The starting design is a nanobody of 113 residues, modelled against a bacterial OsmC family protein, whose sequence here may cover just one domain.

Target sequence: MQYRTGLSPYELVSAGLAACTVMTMRLYANRKGFPLERASTTVQHEKVPDMMPPDRFTRTIVLDGPLSDDQRARILAIADRCPVDLSLIRGSDVQTELLSASQAADPARLA

Starting nanobody: QVQLVESGGGLVQPGRSLRLSCAASGYLGSYNYVAWYRQAPGKQRELVASIVTGVGTNYADSVKGRFTISRDNGKNTVYLQMNSLKPEDTAVYYCNVGADLYWGQGTQVTVSS

This is the structural model for those sequences.
Amino acid sequence: MQYRTGLSPYELVSAGLAACTVMTMRLYANRKGFPLERASTTVQHEKVPDMMPPDRFTRTIVLDGPLSDDQRARILAIADRCPVDLSLIRGSDVQTELLSASQAADPARLA
Amino acid sequence: QVQLVESGGGLVQPGRSLRLSCAASGYLGSYNYVAWYRQAPGKQRELVASIVTGVGTNYADSVKGRFTISRDNGKNTVYLQMNSLKPEDTAVYYCNVGADLYWGQGTQVTVSS
């Protein structure tokens, strides 16, 4: 651990999923008037041999507040509506463009 | 996207049992929420039973002790075991995955003598 100053690529994807999950739950709880005081999400990634898809992302969620069991269940259910979660489940259209050095130096060219 | 197809509905006498199945075209294990809803003529759709991963199952008071929801992620299927059926259970039953994200077309259950 002493040698790293940044996150691995899968740690960055996991952080994105965690952030999206918390935002989705917070927006829902606010809209419903549920007394959600704090929400946190931790996401871990592993490669699972002999599985397709081989990547497993595991979300661990903590909800703080005077929530009923029904309110907790509803908030947890809405995590399925997180757009980043859906993108990971469905896959995405990833397009790649290679630019030459002269094309990369043209400020009007960069997207 | 996930397509859901319910089956197992029909006409039955009071006191009998039915088992509904909801077959999904995609991997169900990616979704925390699966549920069965029902809608009787002239009434609003109501939750019958749900599973939320990490929390457990929930049932409408009117079906507690008679109905059992289960899921089999290996078969991509959600089930509703309905025992001791009553005329009040007559409705179209719908499968829901992902908290209103995906819905099936519904299967009719009619309980009459």

All structures and binding outcomes here come from computation, and none has been measured. Residues are numbered sequentially along each chain, not by an antibody scheme.

The nanobody's three binding loops sit against a largely helical patch of the target. In CDR1, S30 touches the target's I89, Y31 lies against I89 and D80, N32 and Y33 hydrogen-bond with D80, and Y33 also meets A77. In CDR2, V55 rests on the target's L76. In CDR3, A99 contacts the target's A77 and I78 and shares a backbone hydrogen bond with R81, while L101 leans on R81 and L86. Each variant is made from the best design so far and compared with it.

Problem 1. The binder's Y33 rests on the target's A77 and has a backbone hydrogen bond with D80, and its V55 touches the target's L76. What do Y33V and V55E do together?

Solution. The modelled interaction gets weaker, and the variant has no reliable placement. Shortening the tyrosine may cost packing, or glutamate may sit poorly beside a nonpolar leucine, but the two effects cannot be separated.

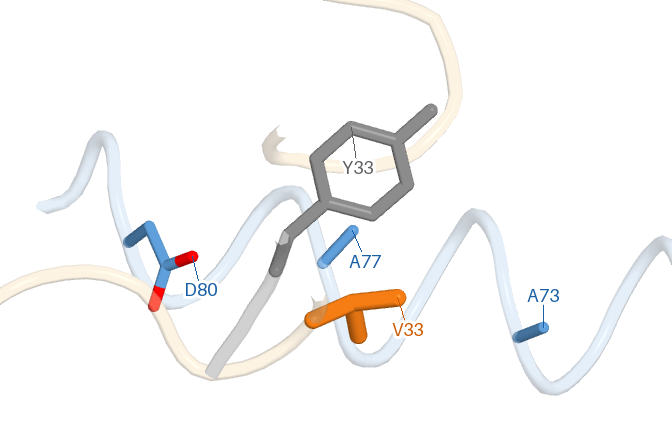
Y33V is shown near the target's A73, A77 and D80, with the old side chain in gray, the new one in orange and target residues in blue. Only one of the repeated predictions is pictured each time, with dashes for its possible hydrogen bonds; only those that persist from model to model count as bonds in the text.

Problem 2. The binder's N32 lies against the target's D80 and hydrogen-bonds with it, through both backbone and side chain. How does N32L fare?

Solution. The modelled interface improves, and N32L is carried forward. Leucine gives up the side-chain hydrogen bond, keeps the other contacts with D80 and reaches the target's L76. That nonpolar contact probably outweighs the losses, which include the binder's A99 no longer resting on the target's A77 and I78.

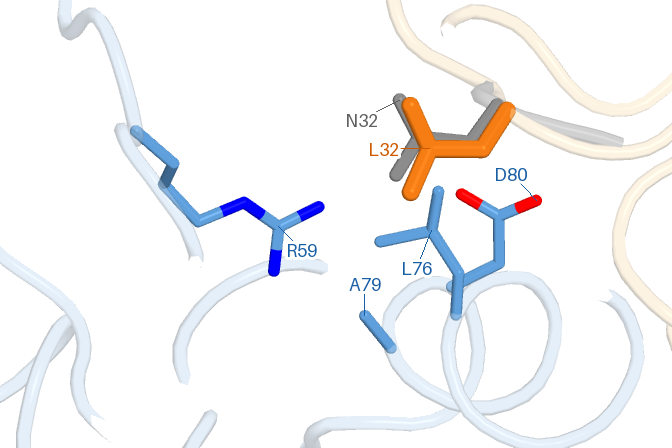
N32L is shown with the target's R59, L76, A79 and D80.

Problem 3. The binder's T53 only grazes the target's L76, while its L101 lies against the target's R81 and L86. What follows from T53I with L101G?

Solution. The pair is predicted to be strongly deleterious, with no dependable binding arrangement. Glycine removes the leucine's packing surface and loosens the loop, a plausible cause, though T53I may contribute.

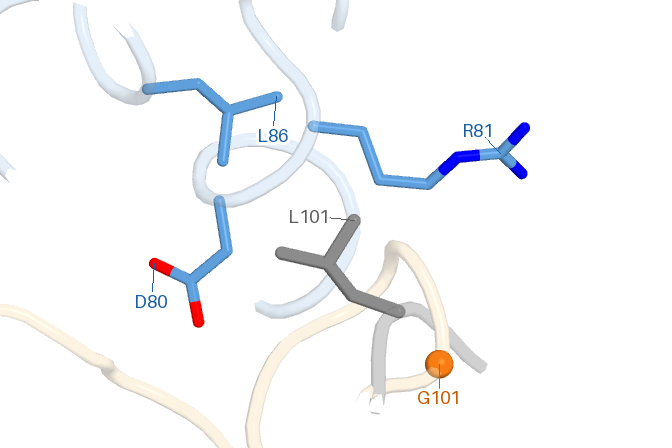
L101G is shown with the target's D80, R81 and L86.

Problem 4. What if the binder's L101, still against the target's R81 and L86, is changed alone by L101P?

Solution. The modelled interface deteriorates. Proline hardly reaches the target's R81 and loses L86, while the binder's A99 trades its backbone hydrogen bond with R81 for simple contact. The short, rigid ring probably both covers less of the target and shifts the loop.

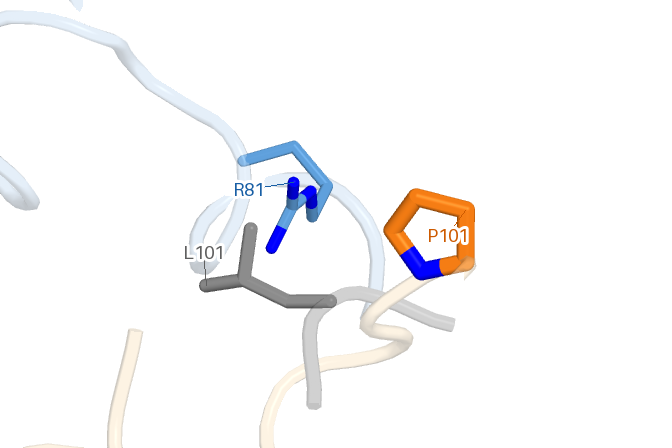
L101P is shown by the target's R81, with the old binder laid onto the new pose.

Problem 5. The binder's G98, in CDR3, makes only glancing contact with the target's D80 and R81. What is the effect of G98T?

Solution. The modelled interaction gets much weaker, and no convincing pose emerges. There may be no room for a side chain here, or the loop may need a backbone shape that glycine adopts most easily.

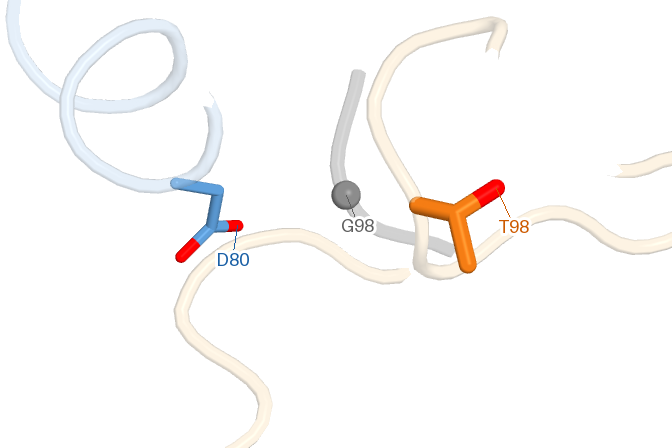
G98T is shown by the target's D80, with the variant laid onto the earlier design's pose.

Problem 6. The binder's S30 sits against the target's I89. How does S30K change the prediction?

Solution. The mutation is predicted to be deleterious. Lysine still touches the target's I89, so the contacts do not explain the loss. Perhaps a long, positively charged chain is a poor neighbour for this nonpolar residue.

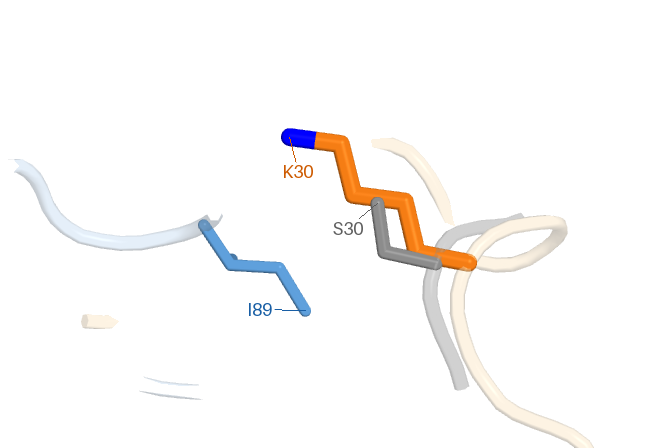
S30K is shown beside the target's I89.

Problem 7. With the binder's S30 again beside the target's I89, what does S30R do?

Solution. The modelled interface deteriorates sharply, and the nanobody's position becomes uncertain. Arginine shares lysine's length and charge and has a bulkier tip, so the two results suggest that this spot disfavors long, positive side chains.

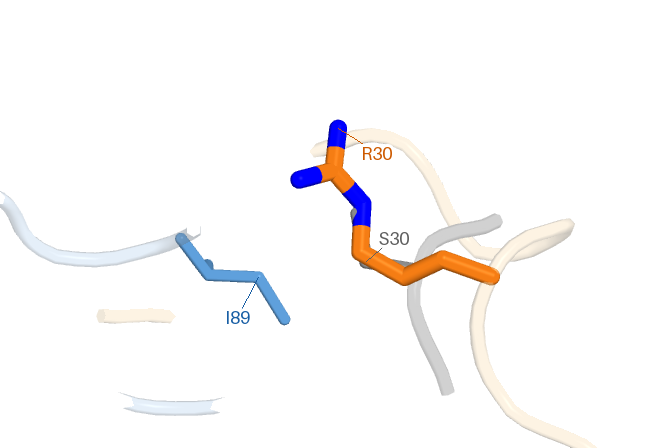
S30R is shown beside the target's I89.

Problem 8. The binder's D100 just brushes the target's R81. What happens with D100T?

Solution. A much weaker interaction is predicted, without a trustworthy pose. So light a contact does not account for this. Aspartate may attract the positive arginine from a distance, or help hold CDR3 in shape.

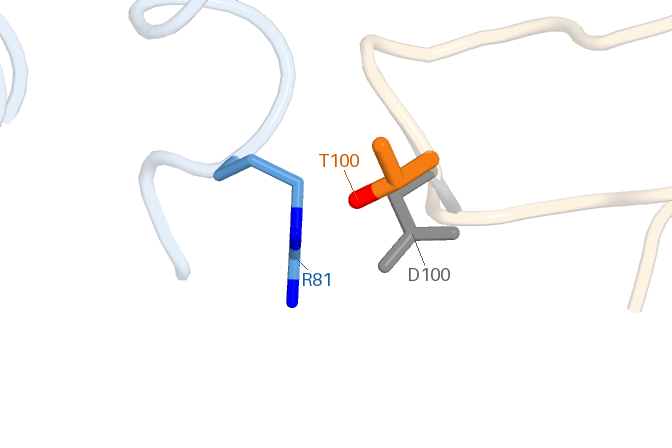
D100T is shown by the target's R81, with the variant laid onto the earlier design's pose.

Problem 9. The binder's Y33 touches the target's A77 and has a backbone hydrogen bond with D80, and its V52 nestles against the target's L76 and A77. How do Y33K and V52Y fare together?

Solution. They are predicted to be highly deleterious, and the complex cannot be placed with confidence. Tyrosine may be too large for the space that valine fills, although a contribution from the lysine cannot be excluded.

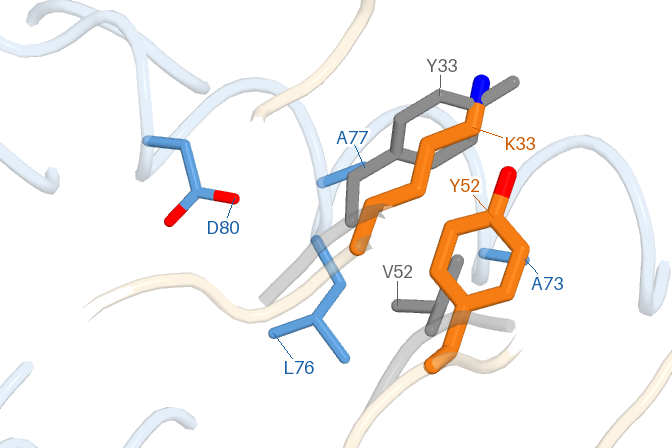
V52Y and Y33K are shown with the target's A73, L76, A77 and D80.

Problem 10. The binder's A99 has a backbone hydrogen bond with the target's R81, and its Y102 lightly touches the target's R90. What comes of A99D with Y102W?

Solution. The modelled interaction weakens greatly, leaving no credible pose. Aspartate would bring a charge close to the target's nonpolar A77 and I78, and tryptophan adds bulk while dropping the hydroxyl. Either could be responsible.

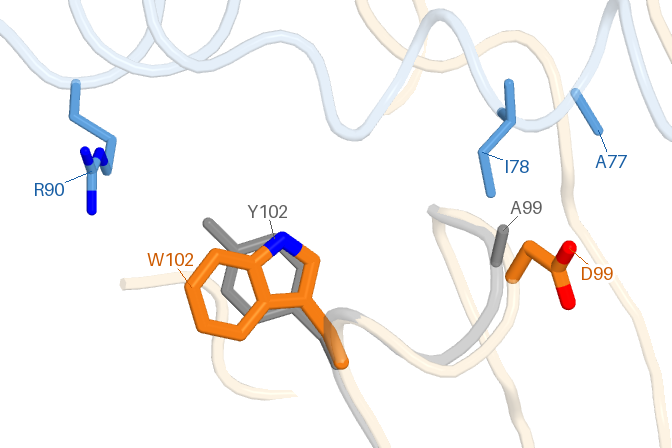
A99D and Y102W are shown with the target's A77, I78 and R90.

Problem 11. The binder's G98 skims the target's D80 and R81. What does G98N do there?

Solution. The modelled interface deteriorates badly, with no settled placement. Asparagine can often adopt backbone shapes otherwise typical of glycine, so this result hints that space is part of the difficulty.

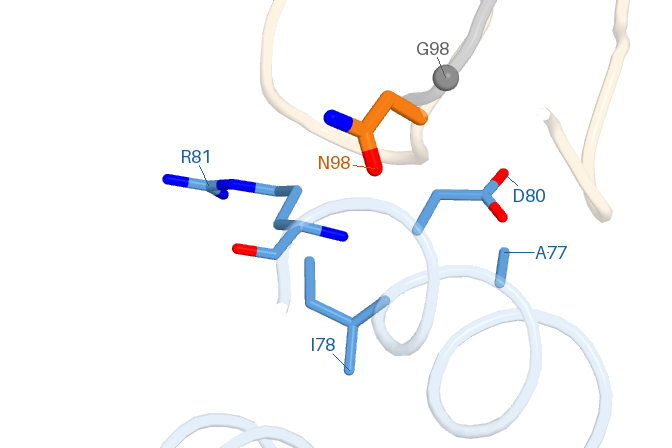
G98N is shown with the target's A77, I78, D80 and R81.

Problem 12. The binder's L32 contacts the target's L76 and D80 and has a backbone hydrogen bond with D80, while its G98 grazes the target's D80 and R81. What results from L32M with G98D?

Solution. This combination is predicted to be strongly deleterious, and its pose is unreliable. The earlier mutations of G98 suggest that aspartate could be enough to explain it, so little can be concluded about methionine.

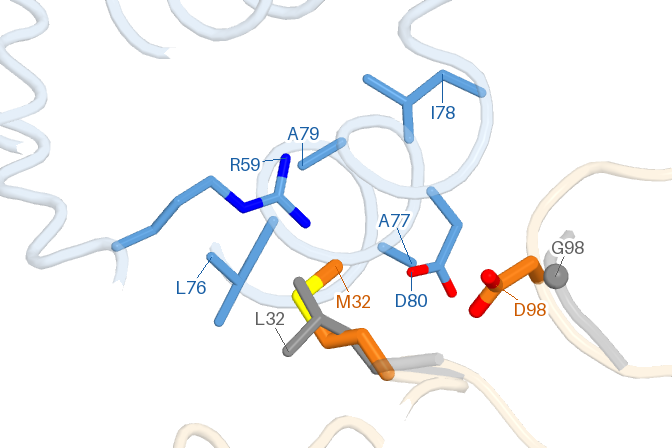
L32M and G98D are shown with the target's R59, L76, A77, I78, A79 and D80, the variant laid onto the earlier design's pose.

Problem 13. The binder's S30 rests on the target's I89. How does S30N compare?

Solution. The modelled interaction gets stronger, and S30N joins N32L in the best design so far. Asparagine touches the target's I89 just as serine does, so no new contact explains the gain. A compact, uncharged side chain may fit here in a way that lysine and arginine do not.

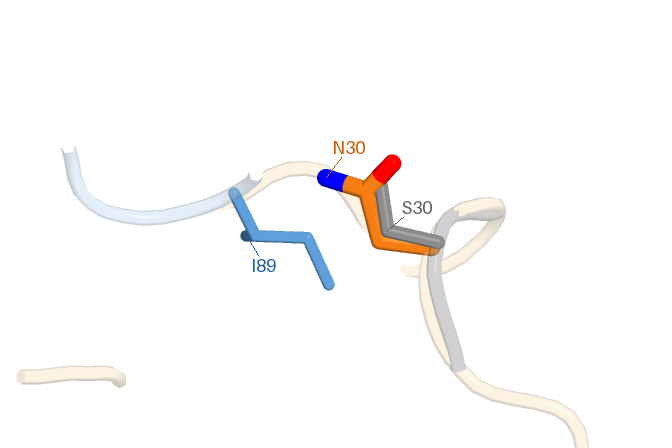
S30N is shown beside the target's I89.

Problem 14. The binder's Y31 lies against the target's D80 and I89. What is the outcome of Y31D?

Solution. The modelled interface deteriorates severely, and no well-defined pose remains. The likely reasons are the loss of a broad aromatic surface and the arrival of a negative charge near the target's own negative D80.

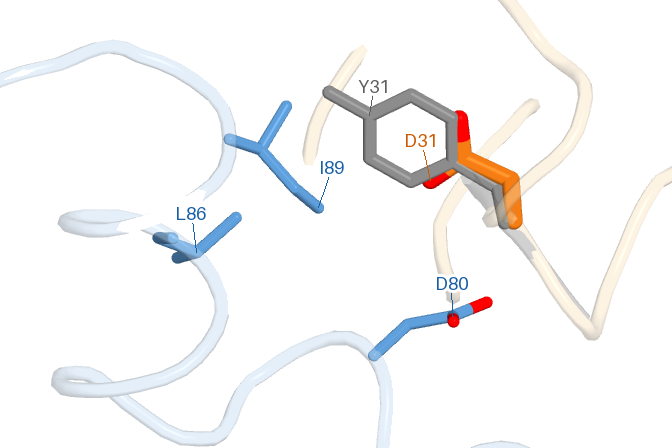
Y31D is shown with the target's D80, L86 and I89, the variant laid onto the earlier design's pose.

Problem 15. The binder's L101 leans on the target's R81 and L86. What does the larger side chain of L101W do?

Solution. The modelled interaction gets far weaker, with no convincing placement. Tryptophan is hydrophobic too, but probably too bulky. Together with the proline result, this suggests a site that suits leucine's particular size and shape.

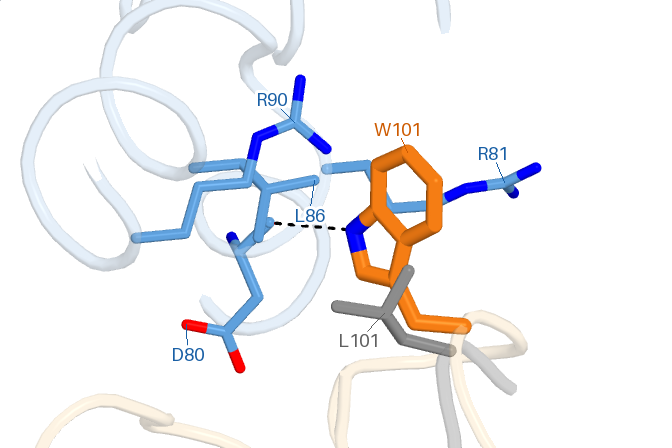
L101W is shown with the target's D80, R81, L86 and R90.

Problem 16. The binder's Y33 meets the target's A77 and shares a backbone hydrogen bond with D80. What does Y33R do on its own?

Solution. It is predicted to be roughly neutral and is not carried forward. Arginine keeps both interactions, presumably because its long stem can stand in for the ring and the backbone bond needs no particular side chain. The losses with valine and lysine here may therefore owe something to their partner mutations.

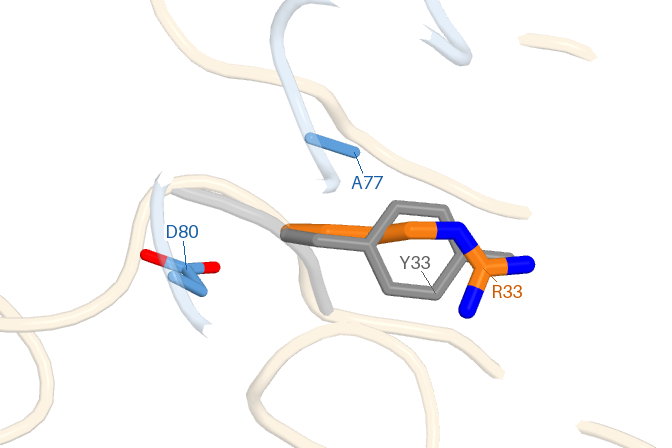
Y33R is shown with the target's A77 and D80.

Problem 17. The binder's L32 sits on the target's L76 and D80, with a backbone hydrogen bond to D80, and its Y102 now hydrogen-bonds with the target's R90. How do L32D and Y102F fare?

Solution. A large deterioration of the interface is predicted, and the pose is uncertain. Aspartate replaces a nonpolar contact with a charge that could repel the target's D80, and phenylalanine lacks the hydroxyl that probably bonds with R90. Their shares in the loss are unknown.

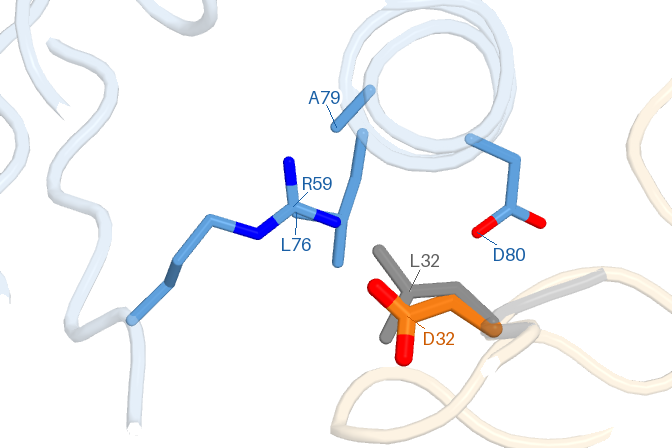
L32D is shown with the target's R59, L76, A79 and D80, the variant laid onto the earlier design's pose.

Problem 18. The binder's G98 is only just in contact with the target's D80 and R81. What happens with G98E?

Solution. The mutation is predicted to be highly deleterious, with no reliable pose. Glutamate could in principle pair with the target's R81, but neutral and acidic replacements fare alike. That points to crowding or backbone shape more than charge.

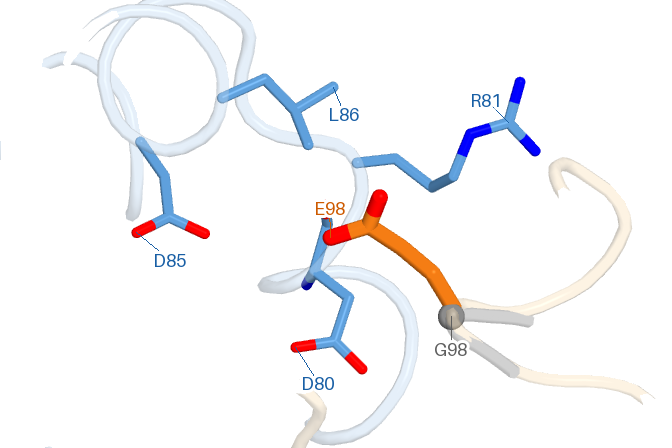
G98E is shown with the target's D80, R81, D85 and L86, the variant laid onto the earlier design's pose.

Problem 19. In the best design so far, the binder's V55 rests on the target's A73, and its A99 has a backbone hydrogen bond with the target's R81. What do V55I and A99V do together?

Solution. The modelled interface improves, and both mutations are kept. Isoleucine spans the target's R72, A73 and L76, while valine retains the bond with R81 and restores contact with A77 and I78. Each modest enlargement seems to fill space along the helix, but neither can be credited separately.

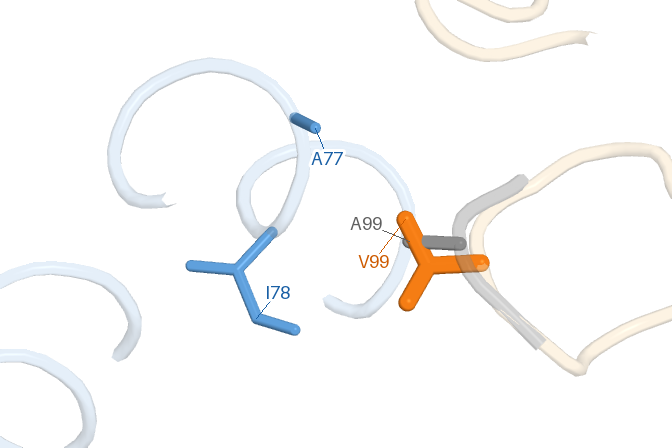
A99V is shown with the target's A77 and I78.

The best design overall carries S30N, N32L, V55I and A99V. It is predicted to bind far better than the starting design, with moderate confidence in the modelled interface.

Final nanobody: QVQLVESGGGLVQPGRSLRLSCAASGYLGNYLYVAWYRQAPGKQRELVASIVTGIGTNYADSVKGRFTISRDNGKNTVYLQMNSLKPEDTAVYYCNVGVDLYWGQGTQVTVSS

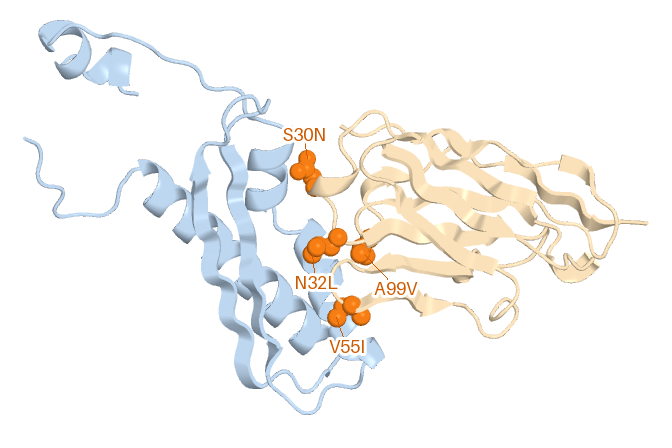
The whole final complex is shown with the target in pale blue, the binder in pale orange and the side chains that differ from the start as orange spheres.

Against this target, the predictions favor medium-sized nonpolar side chains along the helical surface from R72 to I78, supplied by the binder's L32, V52, I55 and V99. Backbone hydrogen bonds link binder positions 32 and 33 to the target's D80, and position 99 to its R81. Position 33 accepts tyrosine or arginine. Beside the target's I89, the preference is for a compact, neutral asparagine at binder position 30 and an aromatic tyrosine at 31. In CDR3, the predictions favor glycine at 98, aspartate at 100 and leucine at 101, the last fitting against the target's R81 and L86. The binder's Y102 hydrogen-bonds with the target's R90, though its value is never tested alone.

The predictions argue against adding a side chain at binder position 98, long positive residues at 30, aspartate at 31, threonine at 100, and proline or tryptophan at 101. Less certainly, since the evidence comes from paired mutations, they also disfavor acidic residues at 32, 55 and 99 and a bulky ring at 52.